# Antibody Fv design against an AdoMet_MTases domain-containing protein

The target is an AdoMet_MTases domain-containing protein from an uncultured Caudovirales phage.

Target sequence: MKATKKAWKSATDNLRARQVQRQHTDDNRTAPNVLRDYKLHLQKCGFGESILDVGCGGQFLKTQIPSDVHYIGIDAFPIDGIDTLKLAIEDDESLVLSVDTVCCMAVLDNCRNFDKAIENIKQIAKKNIIILTGIDIEVDQYHTFKLQLEDFSERFKDWNQTHYEELTPKVWLLCYSR

Starting Fv, numbered sequentially along each chain: VH: QVQLQESGPGLVKPSETLSLTCTVSGGSISSSRALWGWIRQPPGKGLEWIGSISNNGRTLYNPSLKSRVTISVDTSKNQFSLKMNSMTAADTAVYYCARFPDAPKPLKSEGDDDDIGYWGQGTLVTVSS VL: QSALTQPPSVSGAPGQRVAISCTGSSASISPNIAVHWYQQLPRTAPKLLIYGNSRRPSGVPDRFSGSQSGTSASLVITGLQPEDEADYFCQSWDFDLKQWVFGTGTKVTVL

In silico complex, binder last:
């Protein structure tokens, strides 16, 4: 399951433009708030002492973790002024990383190569993998793949599913451990 | 303690293939999440990373050497290996096998054994006719 | 051109303090990129001296310490001993070059 580099960058740019626009309004950018309660998602799944934030963007996840947990943010398209390692999870260079928990918060349905992303995530994570993802969402200017729950269950057969919850229509929290 | 030992020929003819094996003891490749690999040091010169391999066979190579290097792992023998084609006199060096440390800033928890890099004693490989 | 630059040599008398710098770029030394240090005694393999910027493996004396700031790292040896006469190398992963890089090396001479 693979997207072109141009389609992938376009989807990423569109998502960031939408995030910036939401930051400039008085409306509730966190509606529905359940999707952005990453602290609760971490508590449901467990996260150990170190977290890799895949496709970290502005690093909102960092604001939701305890200060004694080591945080590493990676993004193929870092935001200037944010301390981010320039790295796509699909790149083989990601294999130099090792953490207790890999978090993919709304990033896998707009990644470049889903199979490579899962392979590398499973290699990097010592203990837990936490995925917040859209399911059965049409490919558009924001999404490179139409993912199904079976796409995850097939690729995580060798891991224990510790959490499985539809938080809102078509948005799922999936947690795996080993 | 994890220990690494290189083995293989000390003399290679120009244009031939170097083949080295690293045997790991005091630890297990199959249960380790670290990267295992090779570094070389020409006499009187600095250290150069050649490449590394994970316990499930995923490789990273120095881009300048990638076209002639193959690293493999045999977890059942607790070994990993280096093959380097088209050897020249410029490849004369001490070759080390090693367990590589993590690239990111390390975890705060003490005693994470995978954070510790270990090196073998090295083996001199001379390329000469 | 090495990605990590060190002074070629430093020297000190027994009991003195010496410091070795390792200068890189934002792709090779940053708050998220660990710097490791190795001691290489004459005709021996490099030995891990400092990992993760500042941590000492078991068996390394506490007179060796490391730090990182900006795009530079430093190894400090206090109470310099004759057996500290060796070459010292820094190491990090360079995310632009996509490789492990080693510093140019520093020879420590004990006077």

All structures and binding outcomes here are computed, not measured.

## Heavy CDR2 and the target helices

Round 1 changes heavy leucine 60 to tyrosine. The leucine rests against Asp92 in a target helix. The substitution is predicted to be highly detrimental to binding relative to the parent sequence, which stays in place. The variant has no reliable pose, so its contacts are unknown, but an aromatic ring may be too bulky here.

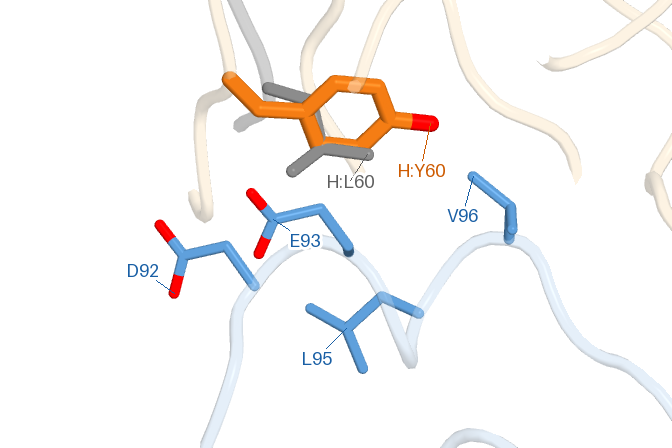
Heavy leucine 60 to tyrosine near target Asp92, Glu93, Leu95 and Val96, with the old side chain gray, the new one orange and the target blue. In every panel, a dashed line is a polar contact in that particular model; only those that persist from model to model count as bonds in the text.

Round 2 changes heavy asparagine 55, which grazes target Gln123, to isoleucine. There is reason to expect much weaker binding, and the substitution is dropped. Isoleucine finds no lasting contact, and distant heavy Leu107 loses its packing on target His70. These small changes do not explain so large a decline.

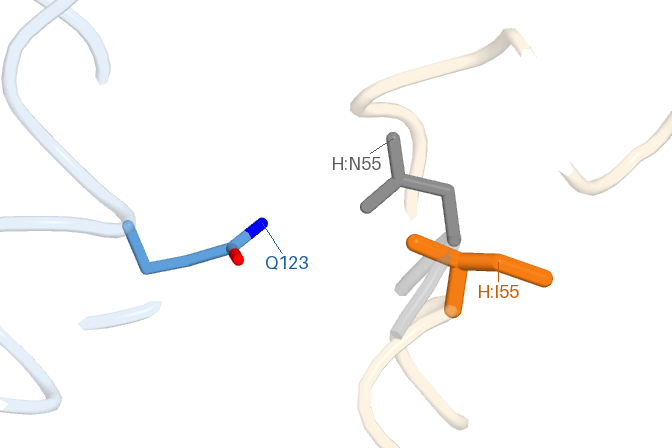
Heavy asparagine 55 to isoleucine, with target Gln123.

## Heavy CDR3 and its flanking loops

Round 3 changes heavy alanine 103 to aspartate and heavy aspartate 112 to glycine. Ala103 packs against target Val96 and shares a backbone hydrogen bond with it, while Asp112 forms a salt bridge with target Lys126. The modelled interface is far worse than that of the parent sequence, which is kept. No dependable pose emerges. Burying a charge against valine could be costly, as could removing the salt bridge, and the two effects cannot be separated.

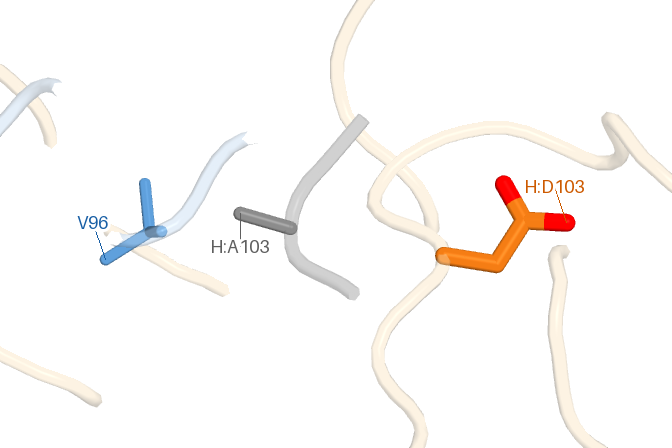
Heavy alanine 103 to aspartate, laid onto the parent's pose beside target Val96.

Round 4 changes heavy arginine 33 to leucine and heavy lysine 105 to arginine. Arg33, in CDR1, hydrogen-bonds to the backbone of target Gln123 and Ile124, lies against target Lys126 and sits near the like charge of target Arg178. The backbone of Lys105 hydrogen-bonds to target His70. The pair is predicted to be affinity-neutral and is not adopted.

Leu33 packs on target Lys126 and Arg178, while Arg105 loses the His70 bond and brings its positive charge near Lys126. Heavy Asp102 gains packing on target Ser98, and heavy Leu35 leaves target Val96. Gains and losses may roughly cancel.

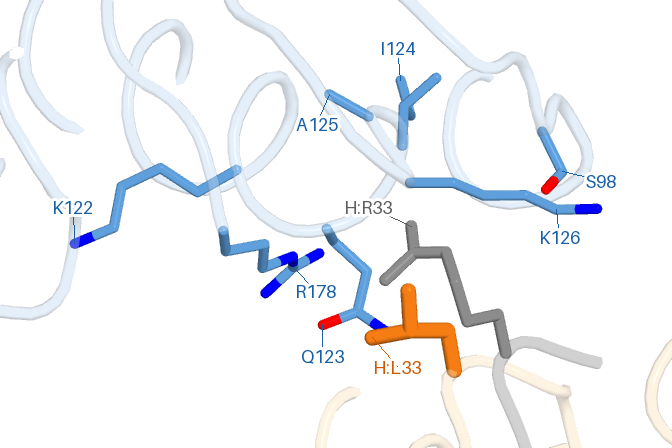
Heavy arginine 33 to leucine, with target Gln123, Ile124, Lys126 and Arg178.

Round 5 changes heavy leucine 60 to tryptophan and light lysine 98 to serine. Leu60 touches target Asp92, and Lys98, in light CDR3, packs and forms a salt bridge with target Glu93. With both substitutions, the Fv is expected to bind far less avidly, so neither is kept. The pose is uncertain. A second aromatic at heavy 60 fits the idea of limited room, though losing the lysine could also be responsible.

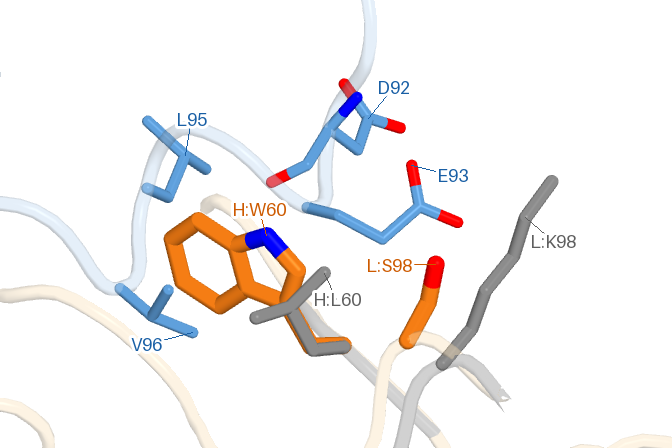
Heavy leucine 60 to tryptophan and light lysine 98 to serine, laid onto the parent's pose near target Asp92 and Glu93.

Round 6 changes heavy leucine 107 to proline. This CDR3 leucine packs on His70 in a target strand. The substitution is predicted to be beneficial for binding and becomes part of the parent sequence. Proline packs on target Glu49 instead, and the salt bridge to target Lys126 passes from heavy Asp112 to heavy Glu110. Because proline restricts the backbone, it may hold this long loop in a better-fitting shape.

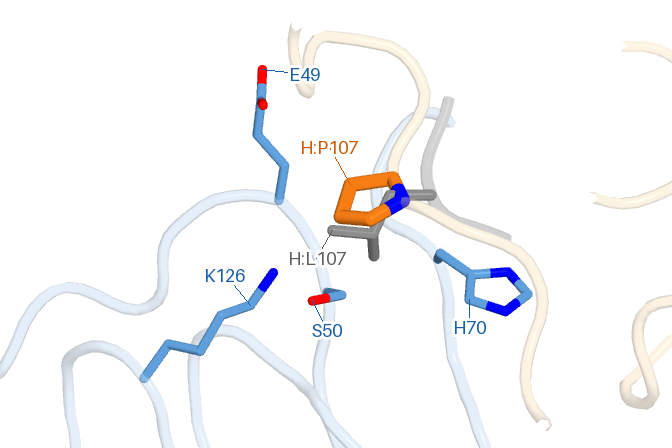
Heavy leucine 107 to proline, with target Glu49, Ser50, His70 and Lys126.

## Around target Glu93 and Val96

Round 7 changes heavy serine 54 to alanine and light lysine 98 to asparagine. Ser54 only brushes target Gln123, while Lys98 now packs on target Glu93 without a salt bridge. Binding is expected to be much weaker, and the parent sequence stands. No trustworthy pose is found. The shorter, uncharged asparagine may suit the glutamate poorly, but the serine substitution could contribute.

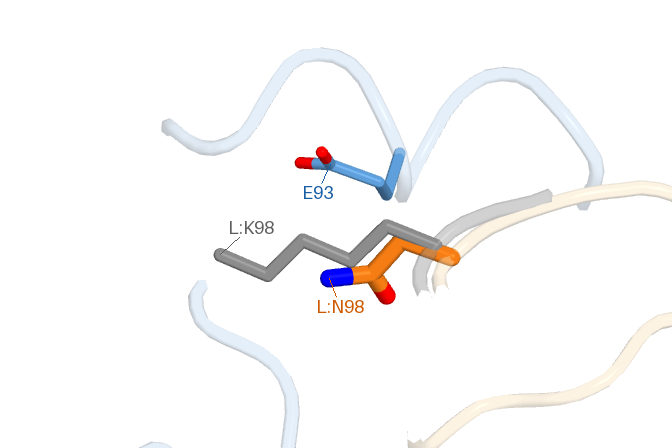
Light lysine 98 to asparagine, with target Glu93.

Round 8 changes light lysine 98, still against target Glu93, to glutamate. The predicted interface is far worse than the parent's, and the substitution is discarded. Again the pose is unresolved, but this time the effect belongs to one position. Glutamate would face a like charge, and the results with serine, asparagine and glutamate all fit a preference for a long, positive side chain.

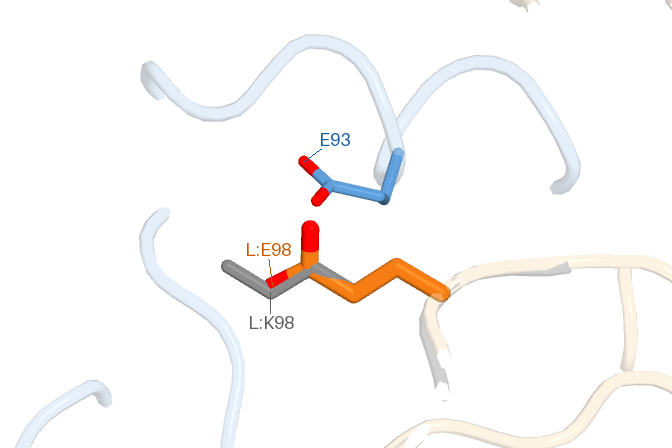
Light lysine 98 to glutamate, laid onto the parent's pose beside target Glu93.

Round 9 changes heavy leucine 35, a CDR1 residue packed on target Val96, to asparagine. This is predicted to be affinity-neutral, so leucine stays. Asparagine makes no persistent contact, which suggests that the leucine's packing contributes little at this stage.

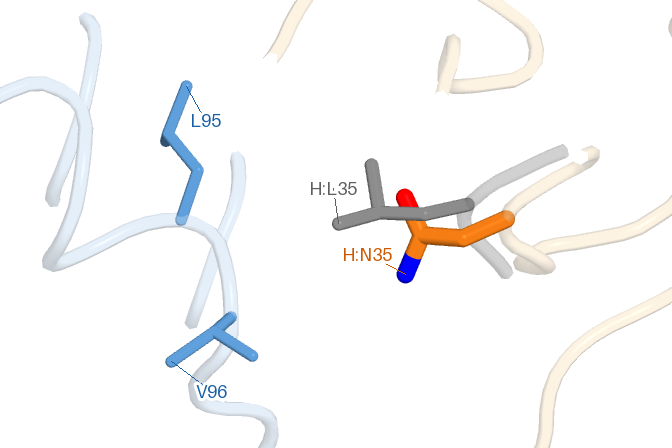
Heavy leucine 35 to asparagine, with target Leu95 and Val96.

## The hydrophobic patch and its rim

Round 10 changes heavy proline 104 to valine and light phenylalanine 95 to tyrosine. Pro104 packs on target Ile72 and Leu97, and Phe95 on target Leu85 and Val96. With this pair, the Fv is predicted to bind more avidly, and both substitutions enter the parent sequence.

Val104 keeps the Ile72 contact, and Tyr95 lies against target Leu85 and Leu87. Heavy Glu110 loses its salt bridge to target Lys126. Both new side chains offer nonpolar surface and may fit the patch better, though neither can be credited alone.

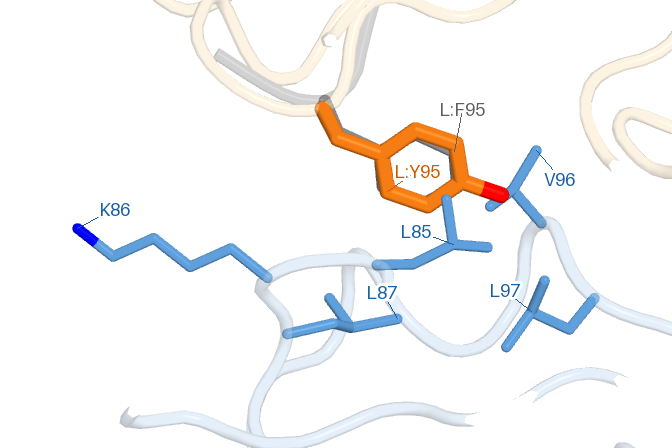
Light phenylalanine 95 to tyrosine, with target Leu85, Leu87 and Val96.

Round 11 changes light proline 31, in CDR1 and just within reach of target Asp83, to serine. The substitution is expected to be neutral for binding and is not carried forward. Serine hydrogen-bonds to Asp83, and heavy Leu35 regains packing on target Val96. A hydrogen bond at the rim may gain little because water can satisfy the same groups.

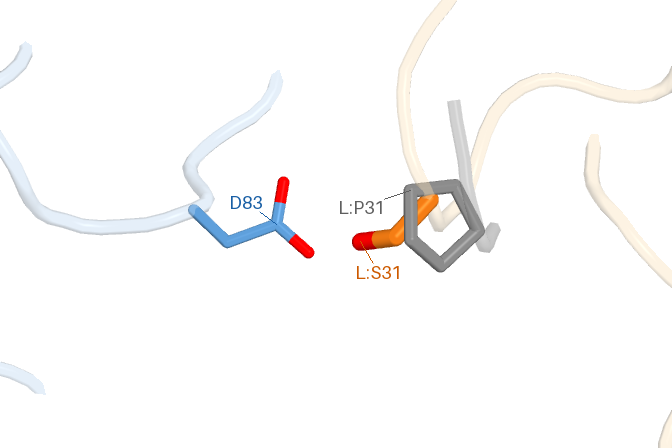
Light proline 31 to serine, with target Asp83.

Round 12 changes heavy leucine 35 to isoleucine and heavy threonine 59 to serine. In the parent sequence, Leu35 only skims target Leu95 and Val96, and Thr59 has no regular partner. There is reason to expect weaker binding, so the pair is dropped.

Ile35 makes no lasting contact, and Ser59 grazes target Asp92. Heavy Leu60 gains packing on target Glu93 and heavy Glu110 recovers its bridge to target Lys126, but heavy Lys105 loses its backbone bond to target His70. That loss may matter, although it also occurs in neutral round 4, leaving the cause unclear.

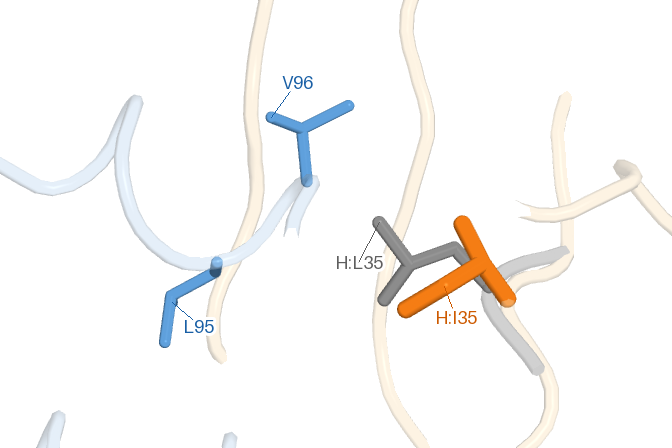
Heavy leucine 35 to isoleucine, with target Leu95 and Val96.

## Heavy CDR3 along the target loops

Round 13 changes heavy serine 109 to threonine and heavy aspartate 112 to proline. Ser109 hydrogen-bonds to target Glu49, and Asp112 is now in only marginal contact with target Lys126. The modelled interface is about as good as that of the parent sequence, which is retained. Threonine preserves the hydrogen bond and adds packing on Glu49, while proline has no consistent contact. Keeping the hydroxyl and giving up only a faint contact probably changes little.

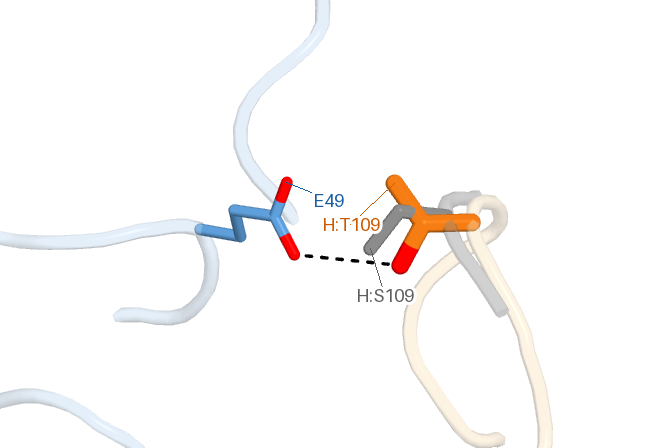
Heavy serine 109 to threonine, with target Glu49.

Round 14 changes heavy aspartate 102 to asparagine and heavy proline 106 to isoleucine. Asp102 lightly touches target Ser98, and Pro106 has no stable contact. The pair is predicted to be affinity-enhancing and is carried forward.

Asn102 hydrogen-bonds to the backbone of target Ser98, and Ile106 brushes target His70, Ser98, Val99 and Lys126. Heavy Arg33 gains a hydrogen bond to Ser98 and heavy Leu35 packs on target Leu95 and Val96, while heavy Asn56 loses its bond to target Gln123. Unlike aspartate, asparagine can donate a hydrogen bond to a backbone carbonyl, and isoleucine may fill space nearby. Their separate shares are unknown.

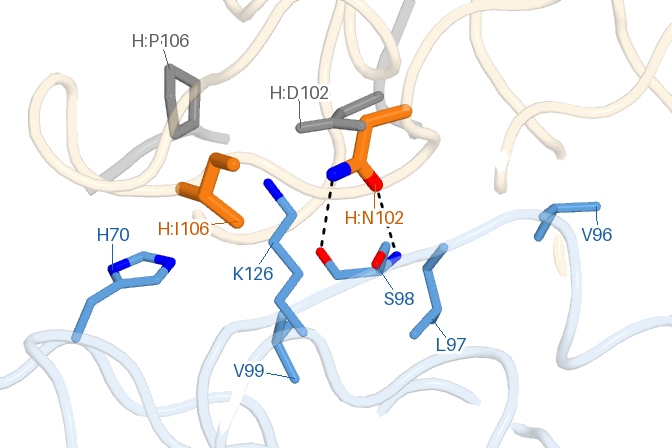
Heavy aspartate 102 to asparagine and heavy proline 106 to isoleucine, with target His70, Ser98, Val99 and Lys126.

## What the predictions favor

The best design carries Asn102, Val104, Ile106 and Pro107 in the heavy chain and Tyr95 in the light chain. It is predicted to bind far better than the starting Fv, with a confidently modelled interface.

Final sequence: VH: QVQLQESGPGLVKPSETLSLTCTVSGGSISSSRALWGWIRQPPGKGLEWIGSISNNGRTLYNPSLKSRVTISVDTSKNQFSLKMNSMTAADTAVYYCARFPNAVKIPKSEGDDDDIGYWGQGTLVTVSS VL: QSALTQPPSVSGAPGQRVAISCTGSSASISPNIAVHWYQQLPRTAPKLLIYGNSRRPSGVPDRFSGSQSGTSASLVITGLQPEDEADYFCQSWDYDLKQWVFGTGTKVTVL

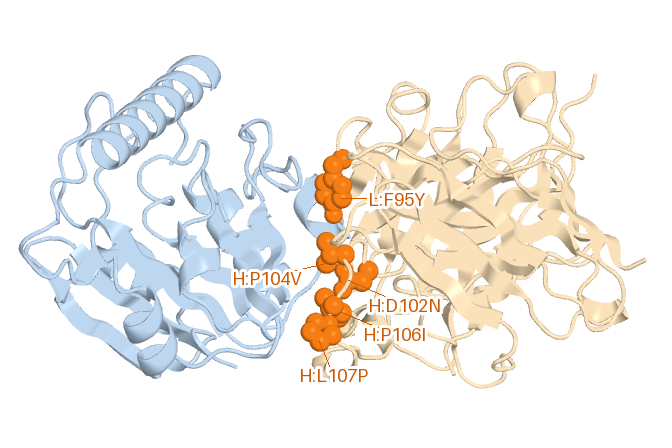
The final complex, with the target pale blue, the Fv pale orange and side chains that differ from the start as orange spheres.

The predictions favor nonpolar cover for target Ile72, Leu85, Leu87, Leu95, Val96 and Leu97. Small or branched residues at heavy 103 and 104 supply it, together with light Ile33 and the aromatic light Trp93 and Tyr95. The acidic target pair Asp92 and Glu93 suits long, positive side chains at heavy 58 and light 98, with leucine at heavy 60.

Along heavy CDR3, the models favor proline at 107, an amide at 102 (tested only alongside Ile106), and backbone hydrogen bonds from 103 and 105 to target Val96 and His70. In the final model, a hydroxyl at heavy 109 meets target Glu49, heavy Glu110 hydrogen-bonds around target Glu49 and Ser50, and heavy Asp112 and Asp115 pair with target Lys126.

The predictions argue against aromatics at heavy 60, isoleucine at heavy 55 and loss of the lysine at light 98, with charge reversal the clearest case. Aspartate at heavy 103 is also suspect, though it is never tested alone.